Designing a minibinder against RimM

The target was ribosome maturation factor RimM from Lachnospiraceae.

Target sequence: MIEELRIGIIGKAHGLKGELKVFPTTEDPKRFSSLKEVILKKEEDGLFARKDREVREVSSVRFHKDMVLLQLKGIDTIEKAEQYRNFSIFVKREDAIPLEEGEHYLGDYLGMQVFVEERESIGHISDIMETGANLVFVVRGGEKEYLIPHVPSIVYAVRDNEVHIHAIPGLLEL

Starting minibinder: MSEDEREAESLLYLSIATSALRYARRLKREGGGERTEHRIRLAEGFLENLIPNMPEEARDEFYRRFFQ

This is the structural model for those sequences.
Amino acid sequence: MIEELRIGIIGKAHGLKGELKVFPTTEDPKRFSSLKEVILKKEEDGLFARKDREVREVSSVRFHKDMVLLQLKGIDTIEKAEQYRNFSIFVKREDAIPLEEGEHYLGDYLGMQVFVEERESIGHISDIMETGANLVFVVRGGEKEYLIPHVPSIVYAVRDNEVHIHAIPGLLEL
Amino acid sequence: MSEDEREAESLLYLSIATSALRYARRLKREGGGERTEHRIRLAEGFLENLIPNMPEEARDEFYRRFFQ
């Protein structure tokens, strides 16, 4: 069981008061609104080092299209906010909202059929890789296998034993 | 494509490539049998197909993080 869950990645600073522009990596970005604290981690050499781990209180949350604008206590200027570009945002598992309608336990995904949009299935989920930041589905379609990251911009719907994805260049080419 | 959409796409590709590389490196470090070697080949093949399609900013950042 993963003790800390990545829920977003920090992009460019937004505005003069140092809001962080966050790209969500969780199924429901509105869950950011209920968070009181977040954990910031810098990724170096494929790892999240403990020395770069910071806990910050959430001052406010706003939504803009597919992104979250997050104000953190103590990060209140554009100069401070720019220091956190490309950091990842984690929450403790106990602070994550319990499963809601439409969310799944890890094992529920095995065997689900995977569709690119509403077209024919490209295969079924035969395995799930835990990469520390997000789940990756191994999808087997005959002799082909695909690696499908479980992030909202790729996996946009899970329903009735079906997983629906957006294809991006390079994703379906093995 | 808007500037926000380009940034989101760049971060998405970077996240995907990072996950696959970290997984492949972990598997190589842990070692194992034929099933583990198959998963390594999957992750590496996936990266080989993904990298040419990454936005230049994402590709540059990916190489800076993992191949310096």
């Amino acid at each position: 069981m993963i003790e800390e869950l990545r829920i977003g990645i920090i992009g460019k600073a937004h505005g003069l008061k140092g809001e962080l522009k966050v790209f969500p990596t969780t199924e429901d970005p509105k869950r950011f609104s209920s968070l009181k604290e977040v954990i910031l981690k810098k990724e170096e050499d494929g790892l999240f080092a403990r020395k770069d781990r910071e806990v910050r209180e959430v001052s406010s949350v706003r939504f803009h299209k597919d992104m979250v604008l997050l104000q953190l206590k103590g990060i209140d200027t554009i100069e401070k906010a720019e220091q956190y570009r490309n950091f990842s945002i984690f929450v403790k598992r106990e602070d994550a909202i319990p499963l809601e309608e439409g969310e799944h336990y890890l094992g529920d995904y095995l065997g689900m059929q995977v569709f690119v949009e509403e077209r024919e299935s490209i295969g079924h989920i035969s395995d799930i890789m835990e990469t520390g930041a997000n789940l990756v589905f191994v999808v087997r379609g005959g002799e082909k296998e695909y690696l499908i990251p479980h992030v909202p911009s790729i996996v946009y719907a899970v329903r009735d034993n079906e997983v629906h994805i957006h294809a991006i260049p390079g994703l379906l080419e093995l | 494509m808007s500037e926000d959409e380009r940034e989101a796409e760049s971060l998405l590709y970077l996240s995907i490539a990072t996950s696959a590389l970290r997984y492949a490196r972990r598997l190589k470090r842990e070692g194992g049998g034929e099933r583990t070697e198959h998963r390594i080949r999957l992750a590496e093949g996936f990266l080989e197909n993904l990298i040419p399609n990454m936005p230049e900013e994402a590709r540059d950042e990916f190489y800076r993080r993992f191949f310096q």

Every structure and outcome described here was computed, and none was measured in an experiment.

The first step was L50F, in the binder's second helix, where Leu50 lay against the target's Gly170. Predicted affinity increased, and the variant became the baseline. Phe50 reached both Gly170 and Leu171, while the binder's Tyr23 and Leu42 gained contacts with Thr131 and Val138, respectively. The broad ring probably covered this nonpolar stretch of loop more fully.

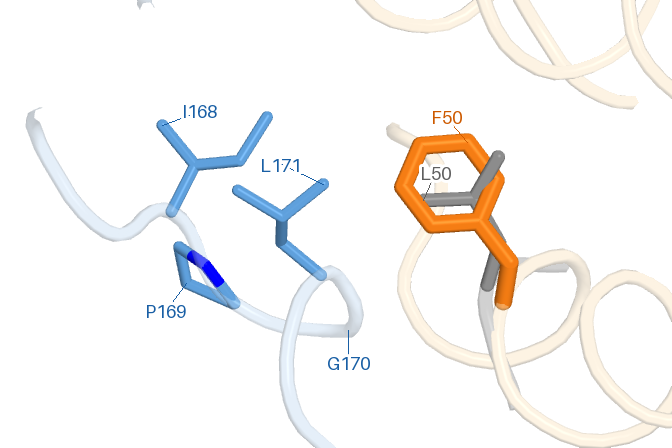
L50F beside target residues Ile168 to Leu171, with the old side chain gray, the new one orange and the target blue. These views use one predicted model apiece and draw its polar contacts as dashes; a bond that most other predictions lack is treated as absent in the text.

Next came Y13F, in the first helix. Tyr13 rested on the target's Ile168 and Pro169 and hydrogen-bonded to the Pro169 backbone. Predicted binding was weaker, and tyrosine stayed. The variant could not be placed reliably on the target. Phenylalanine lacks only the hydroxyl, so that hydrogen bond likely helped anchor the helix.

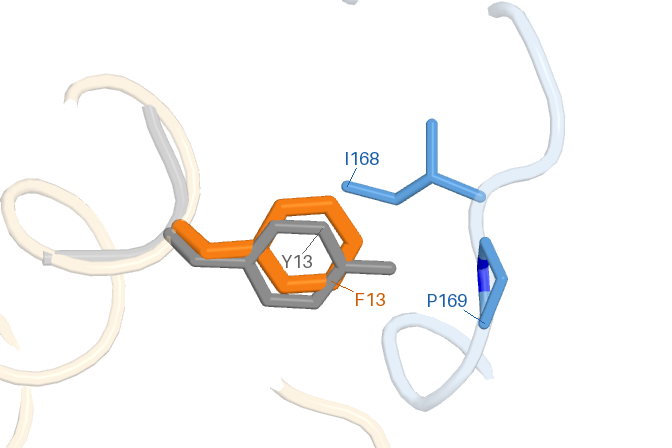
Y13F with the target's Ile168 and Pro169.

R39F+F46Y altered two second-helix residues: Arg39, which formed a salt bridge with the target's Asp127, and Phe46, which touched Leu147 and Leu171. The pair scored below the baseline and was dropped. Its placement was uncertain. Losing the salt bridge or putting a hydroxyl among leucines could each have been costly, but this step could not separate them.

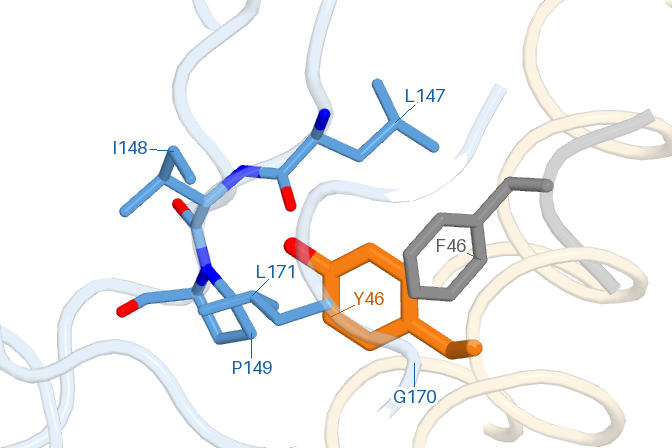
F46Y laid onto the earlier pose, near the target's Leu147, Pro149 and Leu171.

L11R replaced a first-helix leucine that leaned on the target's Phe23. Predicted affinity was lower, so Leu11 remained. No dependable binding arrangement emerged. One possibility is that a positive charge was unwelcome in a region that also holds the target's Lys12 and Lys21.

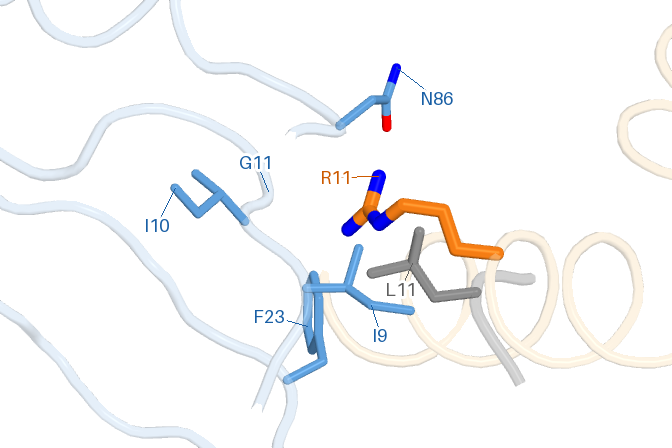
L11R near the target's Ile9, Gly11 and Phe23.

Farther along that helix, S19P replaced a serine that touched the target's Thr131 and hydrogen-bonded to Asn134. The variant came out ahead in the prediction and became the baseline. Pro19 gave up the hydrogen bond but met both Thr131 and Ala133. Proline often disrupts helices, yet its compact, nonpolar ring may have fitted this loop well enough to compensate.

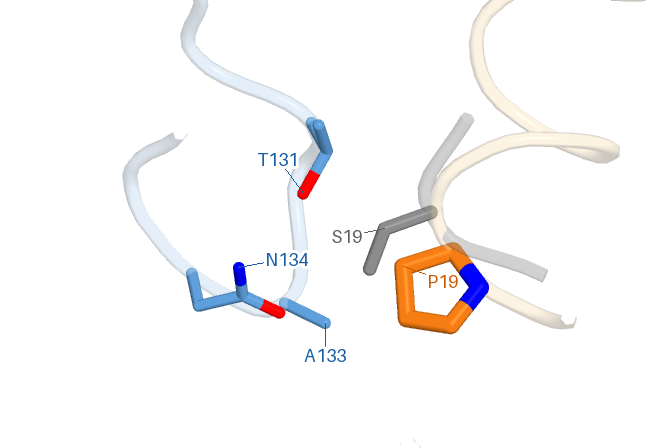
S19P with the target's Thr131, Ala133 and Asn134.

R35N targeted a second-helix arginine that was salt-bridged to the target's Asp127. Predicted affinity was essentially unchanged, and the baseline stood. Asn35 made no lasting contact with RimM, which suggests that this salt bridge contributed little.

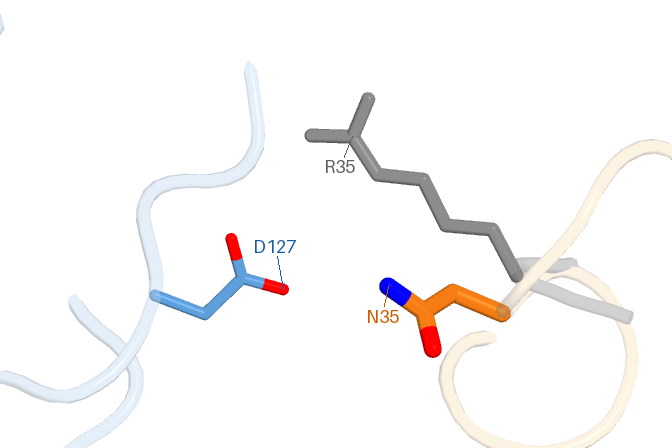
R35N and the target's Asp127.

In R26H, the first-helix arginine being replaced had hydrogen-bonded to the backbone of the target's Glu130. Predicted affinity decreased, and Arg26 was retained. His26 did not engage the target steadily, and the binder's Pro19 lost touch with Ala133. The shorter side chain may have loosened the fit along this loop.

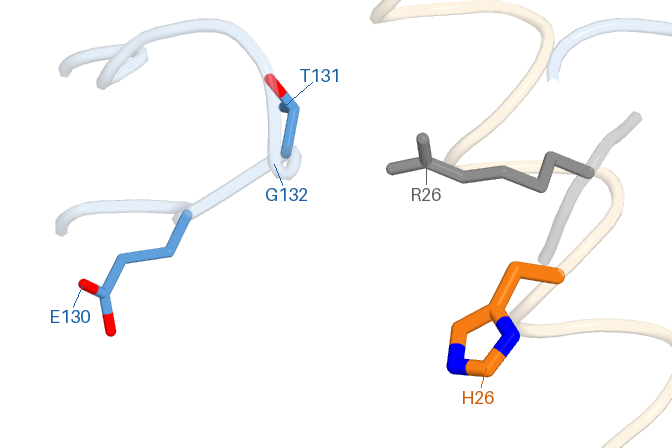
R26H beside the target's Glu130, Thr131 and Gly132.

The next step combined A43L+F66W. Ala43, in the second helix, only grazed the target's Leu147, and Phe66, in the third, had no persistent partner on the target. Predicted binding was much stronger, and both replacements entered the baseline. Leu43 lay against Met129 and Leu147, while Trp66 still held no steady contact. The binder's Arg26 lost its hydrogen bond to Glu130, so that bond was evidently dispensable here. Filling a hydrophobic gap with leucine is a plausible explanation, but neither replacement was tested alone, so the gain belongs to the pair.

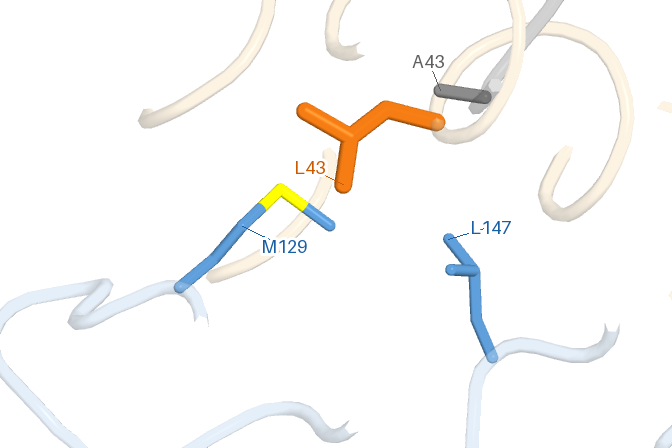
A43L with the target's Met129 and Leu147.

L11E returned to the binder's leucine beside the target's Phe23. The variant scored about level with the baseline and was not adopted. Glu11 found no stable partner, and the binder shifted on the target. Since the Phe23 contact could be lost at little cost, arginine's earlier effect more likely came from its charge or size.

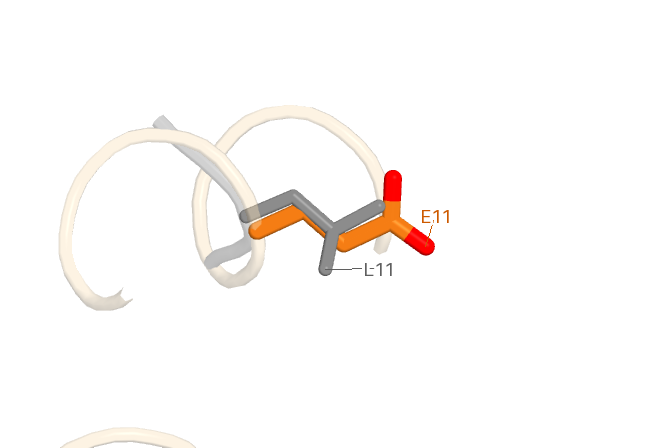
L11E, with the old binder laid onto the new pose and no target residue close enough to draw.

A8Y enlarged a first-helix alanine that also sat against the target's Phe23. It came out behind in the prediction, and alanine was kept. Tyr8 touched Phe23 and Asp66, the binder's Asp4 gained a salt bridge to Lys65, and Leu11 and Ser15 picked up Gly11 and Phe23, respectively. However, the binder's Leu12 lost Ser153. The bulky ring may have nudged the helix out of its best seating, a reminder that added contacts need not improve a design.

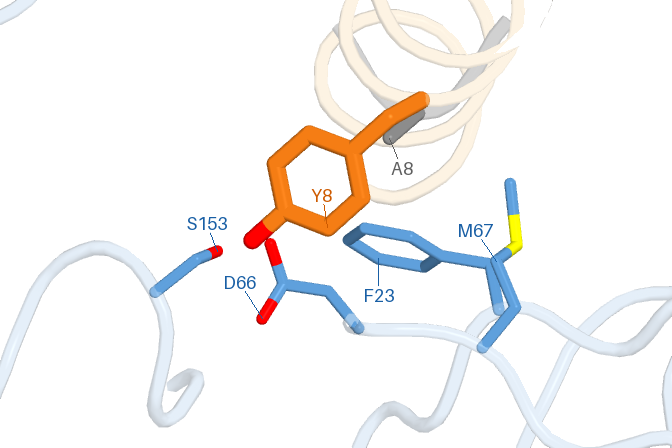
A8Y among the target's Phe23, Asp66, Met67 and Ser153.

R35Y put an aromatic residue in place of the arginine paired with the target's Asp127. Predicted affinity hardly moved, so Arg35 stayed. Tyr35 touched Asp127 and hydrogen-bonded to it. With arginine, asparagine and tyrosine performing similarly, this position appeared tolerant.

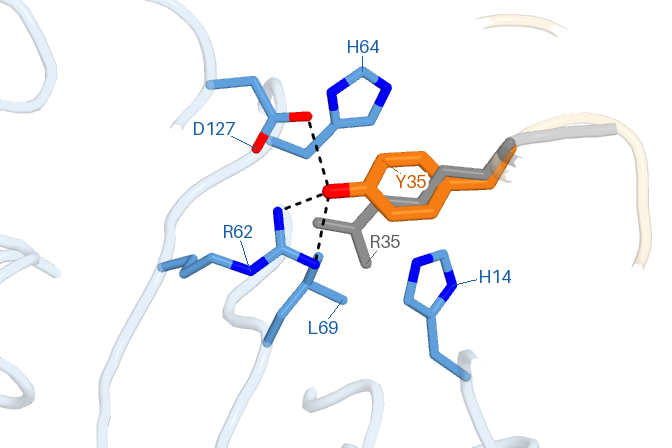
R35Y, with the old binder laid onto the new pose, and the target's His14, Arg62, His64, Leu69 and Asp127.

P19R exchanged the binder's proline, then in contact with the target's Ala133, for a long, charged residue. Predicted binding was weaker, and proline remained. Arg19 formed a salt bridge with Glu43 and touched Phe48, but also approached the target's positive Arg6. Elsewhere, the binder's Leu12 lost Ser153, and both Phe46 and Phe50 lost Leu171. Charge repulsion and disturbed packing probably outweighed the new salt bridge.

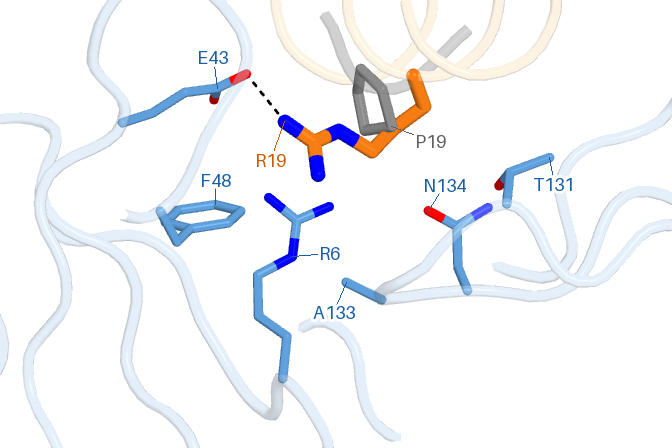
P19R near the target's Arg6, Glu43, Phe48 and Ala133.

I16K changed a first-helix isoleucine nestled against the target's Pro149 and Ile154. Predicted affinity was far lower, and the replacement was discarded. The prediction offered no trustworthy arrangement of the complex. Lysine presumably brought a charge into a hydrophobic site, where shedding its surrounding water would be expensive.

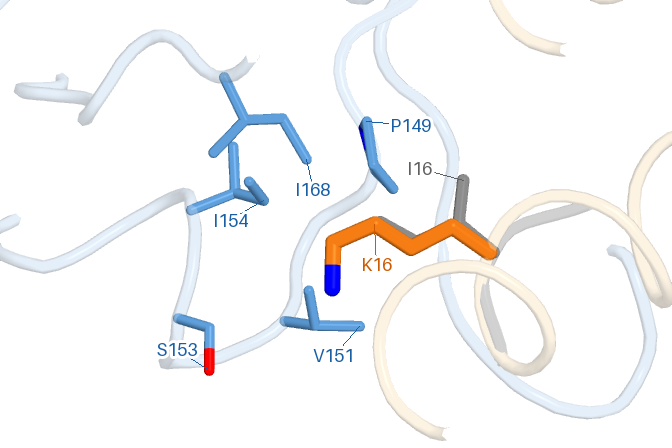
I16K laid onto the earlier pose, near the target's Pro149, Val151, Ile154 and Ile168.

In the third helix, R65Y replaced an arginine that lay along the target's Glu44 and formed a salt bridge with it. Predicted binding was about the same, leaving the baseline in place. Tyr65 merely brushed Lys42 and Glu43, while the binder's Arg22 gained a salt bridge to Glu43 and its Leu11 met Gly11. Either the original bridge mattered little or these gains offset its loss.

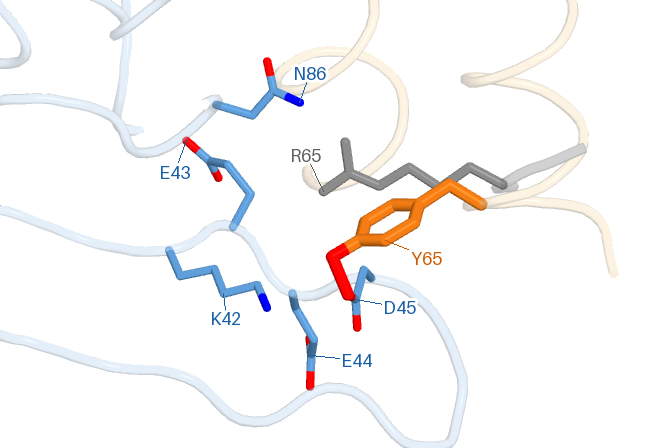
R65Y beside target residues Lys42 to Asp45.

F46Y was then tried alone, on the binder's phenylalanine touching the target's Leu147 and Leu171. It scored below the baseline, and Phe46 was kept. Tyr46 preserved both contacts, the binder's Arg65 gained a hydrogen bond to the Glu43 backbone, and Trp66 reached Glu43 and Asp45. These contacts did not explain the decline, though a hydroxyl in hydrophobic surroundings may have carried a penalty.

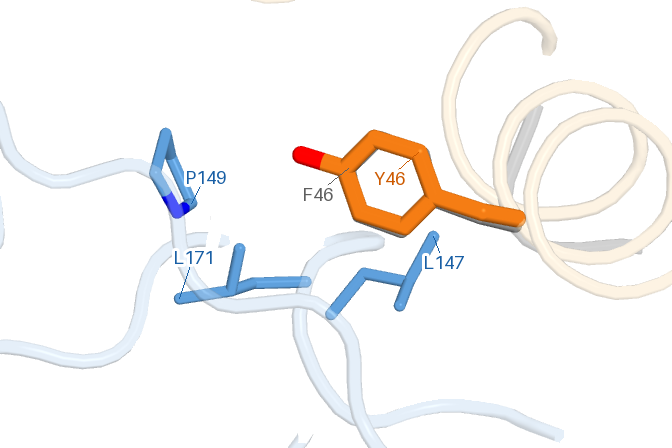
F46Y with the target's Leu147, Pro149 and Leu171.

The best design carried S19P+A43L+L50F+F66W. Its predicted affinity was much higher than that of the starting minibinder, and its interface was modelled with confidence.

Final sequence: MSEDEREAESLLYLSIATPALRYARRLKREGGGERTEHRIRLLEGFLENFIPNMPEEARDEFYRRWFQ

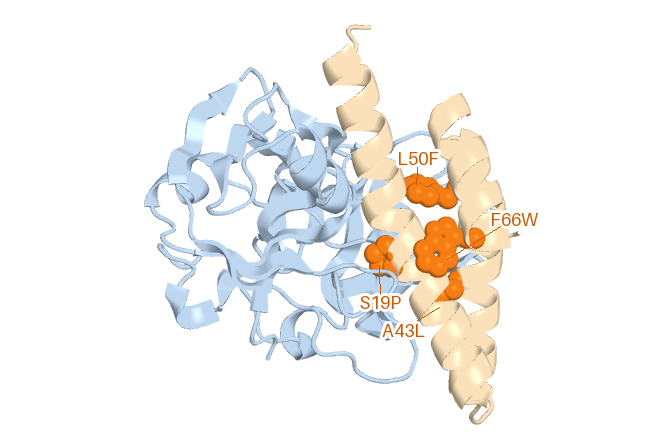
The final complex, with the target pale blue, the binder pale orange and the replaced side chains as orange spheres.

Overall, the predictions favored a hydrophobic interface carried by the binder's first two helices: Ile16 against the target's Pro149 and Ile154, Phe46 against Leu147 and Leu171, and Phe50 against Ile168, Gly170 and Leu171. Leu43 joined this surface at Met129 and Leu147, although its benefit was seen only together with Trp66. The predictions also preferred a tyrosine at binder position 13 to hydrogen-bond with the Pro169 backbone, a small residue at 8, a compact proline at 19, and arginine over histidine at 26. Positions 35 and 65 tolerated losing their salt bridges. The changes to avoid, on these predictions, were positive charge at 11, 19 and especially 16, a bulky ring at 8, and a hydroxyl on the ring at 46.